The target is a DUF4286 family protein from Polaromonas.

Target sequence: MKDAGYFYVVKFWVAPEGKTALMKWLADGHVAEVVSQPGFLWCRQLDLRQKDDKGWEAHSMIYGIESRAAFERYSADTALAAKFVEQRKSFVQFMRIERWDAPVVAAYDRPA

Starting antibody Fv, numbered sequentially along each chain: VH: EVQLVESGGGLVQPGRSLRLSCAASGFIFFLFTMHWVRQAPGKGLEWVSGIDFEFGDTDYADSVKGRFTISRDNAKNSLYLQMNSLRAEDTALYYCAKSRRGLSTSNSALDYWGQGTLVTVSS VL: DIQMTQSPSSLSASVGDRVTITCRASQSISSSLNWFQHKPGKAPKLLIYGTDILQSGVPSRFSGSGSGTDFTLTISSLQPEDFATYYCQQSSSGLIITFGQGTKLEIK

Predicted structure:
Amino acid sequence: MKDAGYFYVVKFWVAPEGKTALMKWLADGHVAEVVSQPGFLWCRQLDLRQKDDKGWEAHSMIYGIESRAAFERYSADTALAAKFVEQRKSFVQFMRIERWDAPVVAAYDRPA
Amino acid sequence: EVQLVESGGGLVQPGRSLRLSCAASGFIFFLFTMHWVRQAPGKGLEWVSGIDFEFGDTDYADSVKGRFTISRDNAKNSLYLQMNSLRAEDTALYYCAKSRRGLSTSNSALDYWGQGTLVTVSS
Amino acid sequence: DIQMTQSPSSLSASVGDRVTITCRASQSISSSLNWFQHKPGKAPKLLIYGTDILQSGVPSRFSGSGSGTDFTLTISSLQPEDFATYYCQQSSSGLIITFGQGTKLEIK
């Protein structure tokens, strides 16, 4: 089975006022649409069990991707990005996001 | 064609204020992180401030924090820098620049720049 | 904050020479290192992004490499139009951007 060669990580903070709408948007199609992009393999959603200094909850989406090229194609799709921005418009004031991407340089599995 | 046109520079006295503008065209402005970068006479490039495209998150170089405010108006495709309590060391050519991508700040190459607007802070 | 140190601060070279400029980060960074060319009276121009990816329209004589703390810009055969100051630029996962102090490239 092919492991991810590249990671795209989204850390987000959400106020109580926006949490229900944000989590519904993620669950009701957004994550599935992102994972369906060419070269995307899977996503893991994490509750980071942290809050920022405004009391906003921290969460993360971790996307496993085949390659840097697949991420670059996704990141260059401005029509898709504009669609996502429009979809979250009603609750975006209750969230903030930090994003990064990185190649996998080593993988460690449980020894046999 | 991507274009960024800065304006609002000029000669001001120390302690005074100035507001810079950057008019953007040729790309979907609201999808991109925008930045101000300056170059003092005889010096290198210095990042001044950045603003996220969607959430309004901002950050500043330590040298300007508390004195400068970055803002954007997505409806007008415009970026702004409000500069208060100006000092002689703020004298520089101020560039407007856009990120290469809107999705990730971890890889914010500034792929298009304006020609700059000159700010001179002198008695 | 991450500091970027370029070396050399300046260099003289002849047309046709291979030129190497280095950039060292104060702490390890992944492939988020970019290179710019800046000529007097012009806006800075992106050459290389993501350590080694050539920006559209940039001649293939430019290349980038490196990882961790040490990064290199190479011009394989210097041309007369390559006189400029070159900057490396790092960005973190946030909005903060850091430039190296610049390397001025002059013709002999």
């Amino acid at each position: 089975m092919k492991d991810a060669g590249y990671f795209y990580v989204v850390k987000f903070w959400v106020a109580p006022e926006g949490k229900t709408a944000l989590m519904k948007w993620l669950a009701d199609g957004h994550v599935a649409e992102v994972v369906s992009q060419p070269g995307f393999l899977w996503c893991r959603q994490l509750d980071l069990r942290q809050k920022d200094d405004k009391g906003w909850e921290a969460h993360s989406m971790i996307y496993g991707i085949e390659s840097r090229a697949a991420f670059e194609r996704y990141s260059a799709d401005t029509a898709l990005a504009a669609k996502f921005v429009e979809q979250r418009k009603s609750f975006v004031q209750f969230m903030r996001i930090e994003r990064w991407d990185a190649p996998v340089v080593a993988a460690y599995d449980r020894p046999a | 064609e991507v274009q960024l046109v800065e304006s609002g520079g000029g000669l001001v006295q120390p302690g005074r204020s100035l507001r810079l503008s950057c008019a953007a065209s040729g790309f979907i402005f609201f999808l991109f992180t925008m930045h101000w970068v300056r170059q003092a006479p005889g010096k290198g490039l210095e990042w001044v401030s950045g603003i996220d495209f969607e959430f309004g998150d901002t950050d500043y170089a330590d040298s300007v924090k508390g004195r400068f405010t970055i803002s954007r108006d997505n409806a007008k495709n415009s970026l702004y820098l409000q500069m208060n309590s100006l000092r002689a060391e703020d004298t520089a050519l101020y560039y407007c620049a856009k990120s290469r991508r809107g999705l990730s700040t971890s890889n914010s190459a500034l792929d298009y720049w304006g020609q700059g607007t000159l700010v001179t802070v002198s008695s | 904050d991450i500091q970027m140190t370029q070396s050399p601060s300046s260099l003289s070279a002849s047309v046709g020479d291979r030129v190497t400029i280095t950039c060292r980060a104060s702490q390890s960074i992944s492939s988020s290192l970019n290179w710019f060319q800046h000529k007097p009276g012009k806006a800075p121009k992106l050459l290389i992004y993501g350590t080694d990816i050539l920006q559209s329209g940039v001649p293939s004589r430019f290349s980038g490499s490196g990882s961790g703390t040490d990064f290199t810009l190479t011009i394989s055969s210097l041309q007369p139009e390559d006189f400029a100051t070159y900057y490396c630029q790092q960005s973190s996962s946030g909005l903060i951007i850091t430039f190296g102090q610049g390397t001025k490239l002059e013709i002999k």

All structures and binding effects described here were computed, not measured.

## Variant 1: VH L31→Q

VH L31, in CDR-H1, packed against the target's helical residues T78, A81 and A82. Changing it to glutamine made predicted affinity much lower. No reliable pose emerged, perhaps because a polar amide is a poor partner for a patch rich in methyl groups.

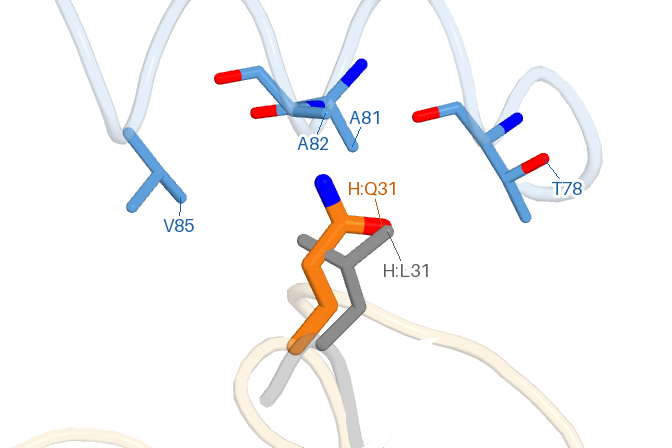
VH L31→Q overlaid on the earlier pose near target T78, A81, A82 and V85, with the old side chain gray, the new one orange and target residues blue. Throughout, dashed lines are the polar contacts of just the one model drawn; the discussion ignores those that don't recur across predictions.

## Variant 2: VH R101→K

In CDR-H3, VH R101 formed salt bridges with target E72 and D101, touched F71 and S75, and hydrogen-bonded to S75. The lysine variant underperformed in silico, and its placement was uncertain. Lysine keeps the charge but lacks the broad guanidinium group that probably let arginine engage both acids.

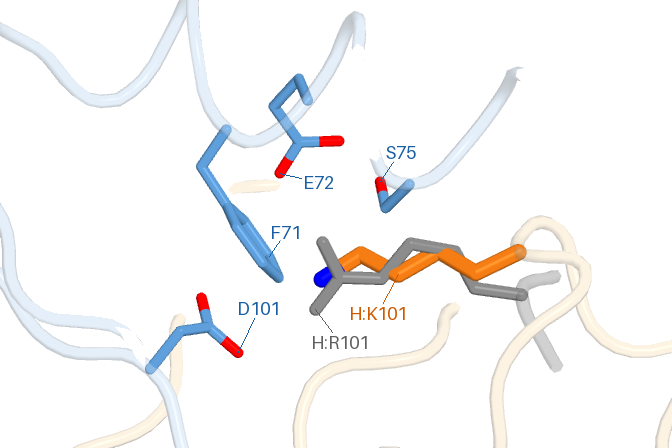
VH R101→K with target F71, E72, S75 and D101.

## Variant 3: VH L31→N

Asparagine was next to replace the leucine lying against target T78, A81 and A82. Predicted binding was sharply reduced, with no dependable pose. Asparagine is close to leucine in size, which points to polarity as the problem.

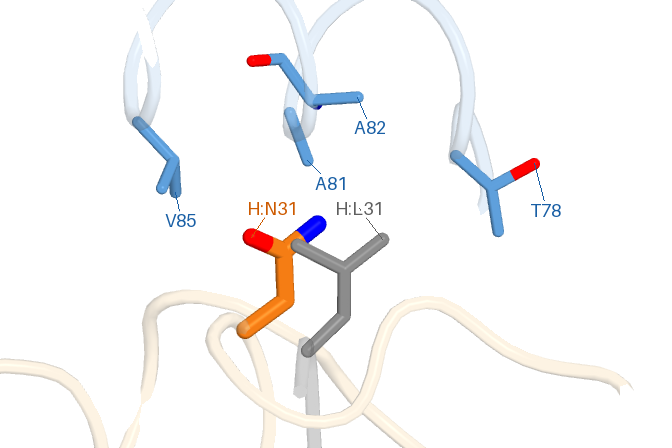
VH L31→N with target T78, A81, A82 and V85.

## Variant 4: VH G102→P

VH G102, in CDR-H3, only grazed target R99. The change to proline was computed to be favorable, and this variant became the incumbent. Its ring packed against target S75 and T78, although VH L103 lost contact with target Y74. Proline likely added useful surface while stiffening the loop.

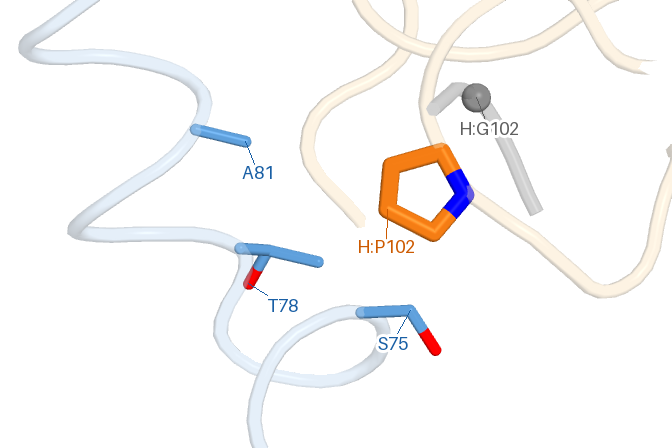
VH G102→P with target S75, T78 and A81.

## Variant 5: VH L31→N

The asparagine change was repeated on the new incumbent, where VH L31 touched target V85 as well as T78, A81 and A82. Predicted affinity was far lower, and the complex could not be modelled with confidence. The proline in CDR-H3 apparently did not relieve the need for nonpolar packing here.

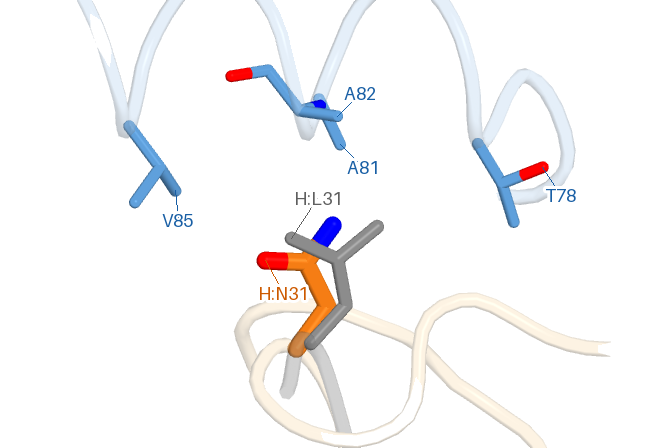
VH L31→N overlaid on the earlier pose, with target T78, A81, A82 and V85.

## Variant 6: VH P102→Q

Glutamine replaced the proline resting on target S75 and T78. This variant underperformed badly in silico and yielded no trustworthy pose. Like the original glycine, glutamine lacks the ring that may both brace the loop and fit snugly against the helix.

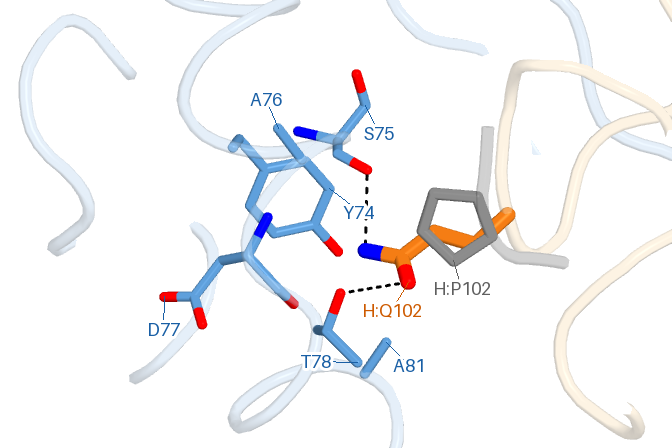
VH P102→Q with target Y74, S75, A76, D77, T78 and A81.

## Variant 7: VH R101→F

VH R101, which bridged target E72 and D101 and touched F71 and S75, became phenylalanine. Predicted binding was reduced. The ring packed on target E72 and S75, but both salt bridges disappeared.

Elsewhere, VH P102 reached target A81 and VL Y49 hydrogen-bonded to target E72, while VH I28 lost target T78. The new contacts seemingly could not make up for the missing charge pairs.

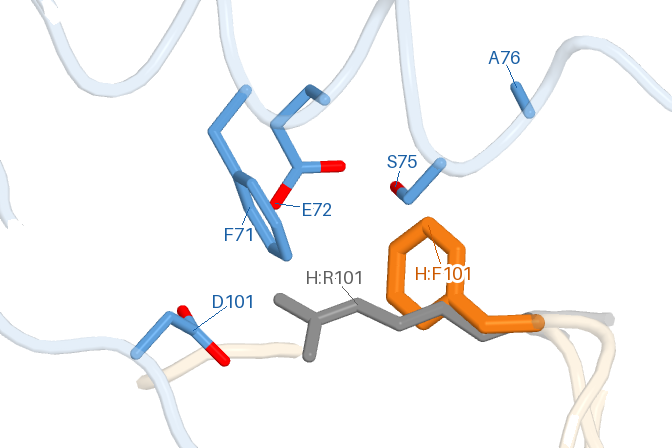
VH R101→F with target F71, E72, S75, A76 and D101.

## Variant 8: VH L31→W

Tryptophan took the place of the leucine contacting target T78, A81, A82 and V85. The change was computed to be strongly unfavorable, and no clear pose was found. Taken with the amide results, this suggests that the patch needs a side chain both nonpolar and moderate in size.

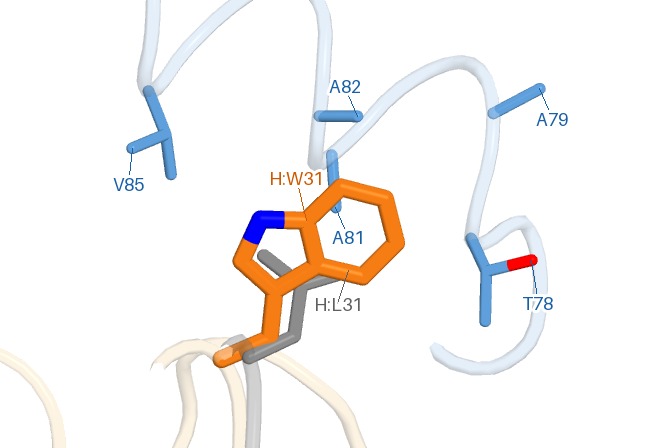
VH L31→W with target T78, A79, A81, A82 and V85.

## Variant 9: VH F55→V

VH F55, in CDR-H2, packed against V92 in a target loop and I97 in a strand. With valine there, predicted affinity was lower. The new residue, probably too short, made no consistent contact with the target. VH F32 also lost target T78, and salt bridges vanished between VH R100 and target E72 and between VL D52 and target R68.

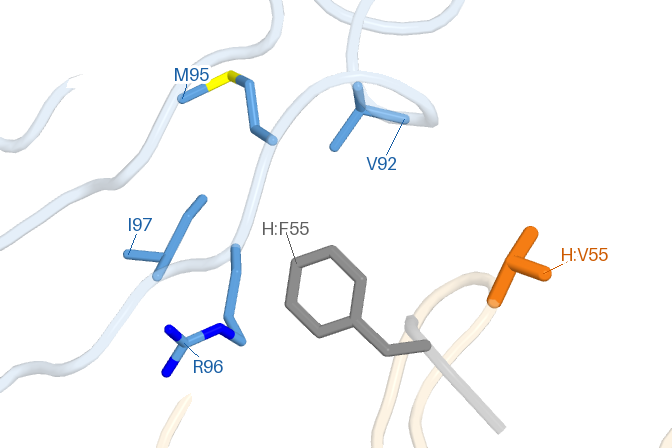
VH F55→V with target V92, M95, R96 and I97.

## Variant 10: VH F55→S

The same phenylalanine, lying on target V92 and I97, was changed to serine. Predicted binding was greatly reduced, and the pose was left unresolved. Small and polar, serine presumably offered neither the reach nor the nonpolar surface of the ring.

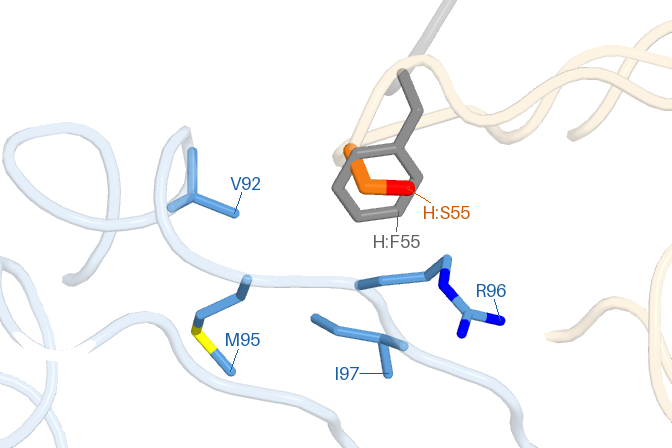
VH F55→S with target V92, M95, R96 and I97.

## Variant 11: VH R101→K

Lysine was tried again, now beside VH P102, in place of the arginine that paired with target E72 and D101 and touched F71 and S75. The variant underperformed by a wide margin in silico. Once more there was no reliable pose, reinforcing the inference that positive charge alone is not enough.

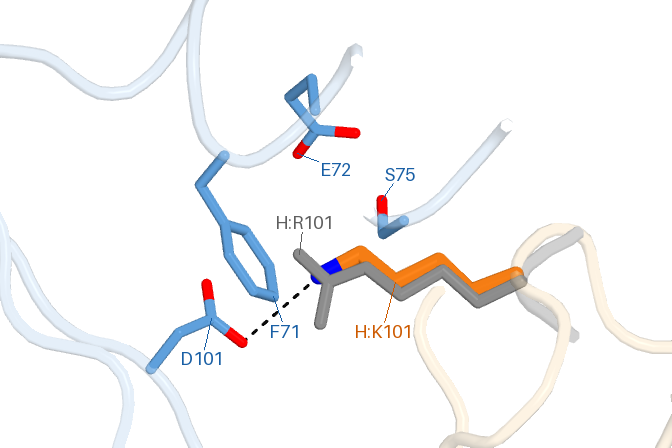
VH R101→K with target F71, E72, S75 and D101.

## Variant 12: VH F30→P

VH F30, in CDR-H1, leaned on target V85 and was changed to proline. Predicted affinity was much lower, with no convincing placement of the antibody. Losing the aromatic contact could be responsible, as could a distorted backbone next to VH L31; this variant cannot separate the two.

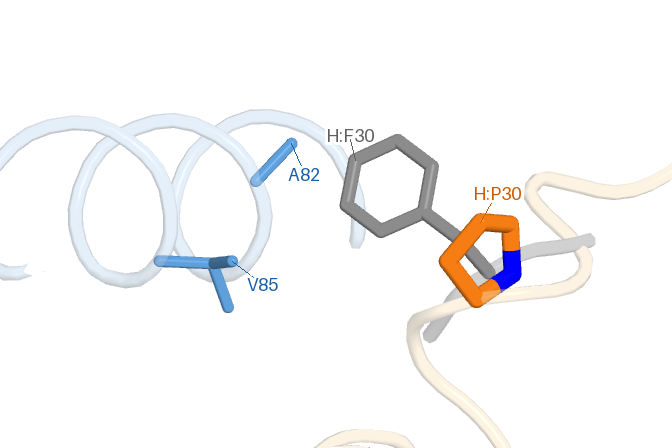
VH F30→P with target A82 and V85.

## Variant 13: VH F55→Y

This change added a hydroxyl to the ring contacting target V92 and I97. Predicted binding was improved, and the tyrosine joined VH P102 in the incumbent.

VH Y55 packed on target V92, M95 and R96 and hydrogen-bonded to the M95 backbone. VH D57 gained a salt bridge with target R96, while VL D52 lost its bridge to target R68. Tyrosine probably helped by keeping aromatic packing while satisfying a backbone group on the strand.

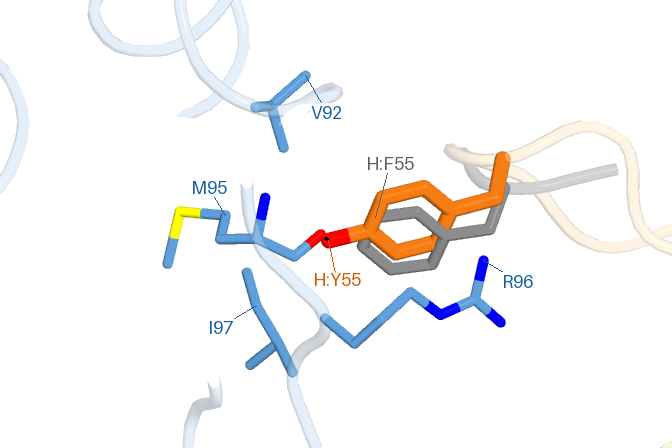
VH F55→Y with target V92, M95, R96 and I97.

## Variant 14: VH S106→R

VH S106, in CDR-H3, made only glancing contact with target R99. With arginine in its place, predicted binding was essentially unchanged, and the incumbent stayed. The arginine hydrogen-bonded to the backbone of target R99 and packed on W100. These contacts do not explain the flat result, though immobilizing a long side chain may have offset their benefit.

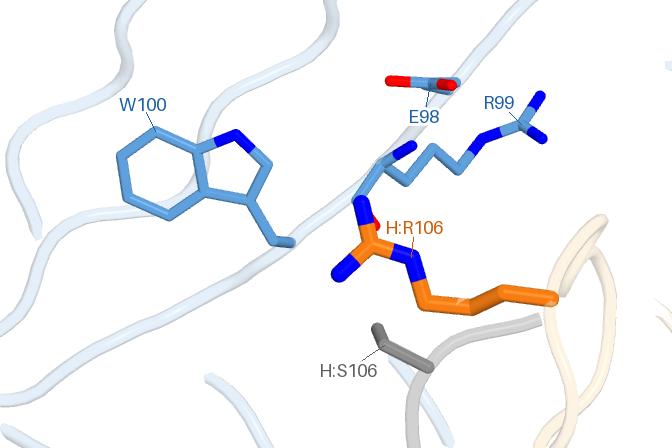
VH S106→R with target E98, R99 and W100, the old binder overlaid on the new pose.

## Variant 15: VH Y55→M

Methionine replaced the tyrosine that packed on target V92, M95 and R96 and bonded to the M95 backbone. This was computed to be highly unfavorable. Methionine touched only target V92, and the bridge from VH D57 to target R96 was lost. A flexible nonpolar chain appears to be no substitute for a flat ring here.

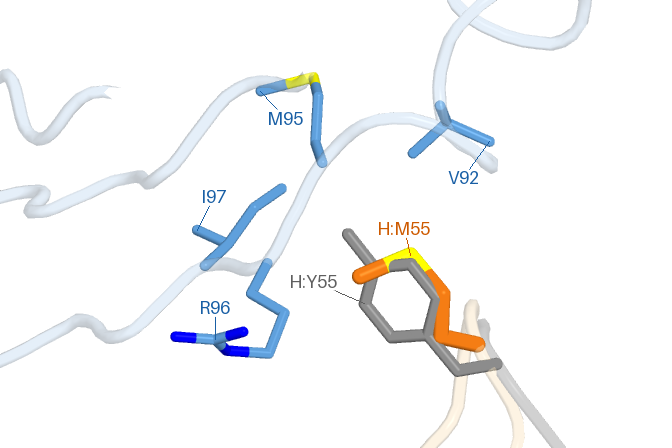
VH Y55→M with target V92, M95, R96 and I97.

## Variant 16: VH L103→V

VH L103, in CDR-H3, touched target A81 and hydrogen-bonded through its backbone to target R99. The valine variant outperformed the incumbent in silico and replaced it. Valine packed against target R99, without either earlier interaction. The contacts alone do not account for the gain, but a compact, beta-branched residue may suit the loop's shape after proline.

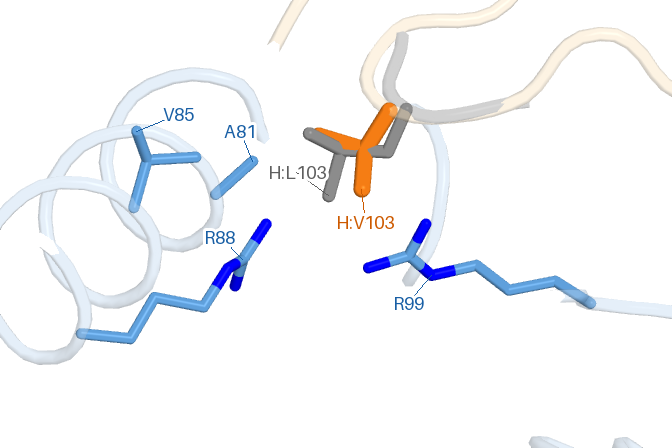
VH L103→V with target A81, V85, R88 and R99.

## Variant 17: VH R101→F

Phenylalanine again replaced the arginine bridging target E72 and D101, this time with VH Y55 and V103 present. Predicted affinity was far lower. The ring packed on target E72 and S75, and the pose shifted.

VH Y55 gained target I97 but lost its bond to the M95 backbone, and VH P102 traded target T78 for A81. VH F30 lost target A82, while VL D52 regained its bridge to target R68. The arginine's charge pairs therefore seem to help position the whole interface.

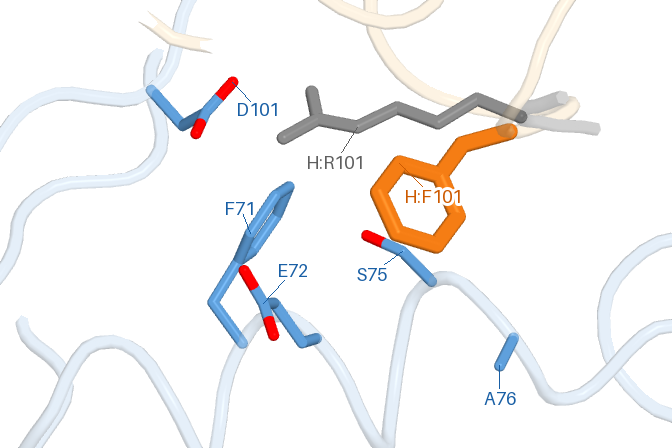
VH R101→F with target F71, E72, S75, A76 and D101.

## What this target wants

The best design was variant 16, carrying VH G102→P, F55→Y and L103→V. Its interface was confidently modelled, and its predicted binding was far better than that of the starting antibody.

Final sequence: VH: EVQLVESGGGLVQPGRSLRLSCAASGFIFFLFTMHWVRQAPGKGLEWVSGIDFEYGDTDYADSVKGRFTISRDNAKNSLYLQMNSLRAEDTALYYCAKSRRPVSTSNSALDYWGQGTLVTVSS VL: DIQMTQSPSSLSASVGDRVTITCRASQSISSSLNWFQHKPGKAPKLLIYGTDILQSGVPSRFSGSGSGTDFTLTISSLQPEDFATYYCQQSSSGLIITFGQGTKLEIK

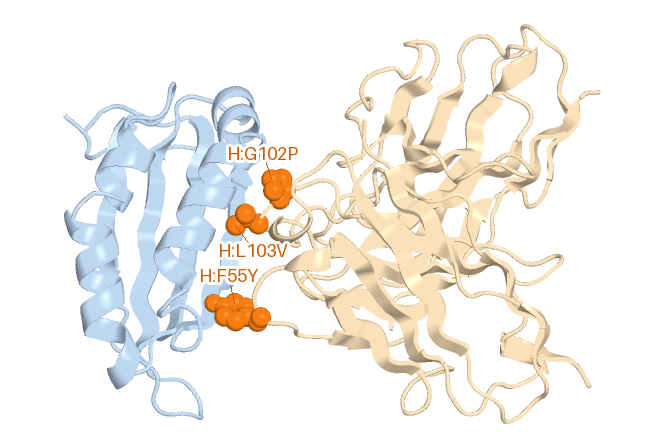
The whole final complex, with the target pale blue, the binder pale orange and side chains that differ from the start shown as orange spheres.

On the target's helical patch of T78, A81, A82 and V85, the predictions favor nonpolar cover, centered on a leucine at VH 31 and flanked by VH I28, F30 and F32. At target E72 and D101 they favor arginine at VH 101, with VH R100 also pairing with E72. Next along that loop, they prefer proline at VH 102 against target S75 and T78, and valine at VH 103 against target R99.

Around target V92, M95 and R96, the predictions favor an aromatic ring at VH 55, best of all a tyrosine that bonds to the backbone. VH E54 and D57 paired with target R88 and R96 nearby, though neither was varied.

The predictions argue against amides or tryptophan at VH 31, proline at VH 30, lysine or phenylalanine at VH 101, glutamine at VH 102, and valine, serine or methionine at VH 55. Extra contacts from an arginine at VH 106 brought no clear computed benefit.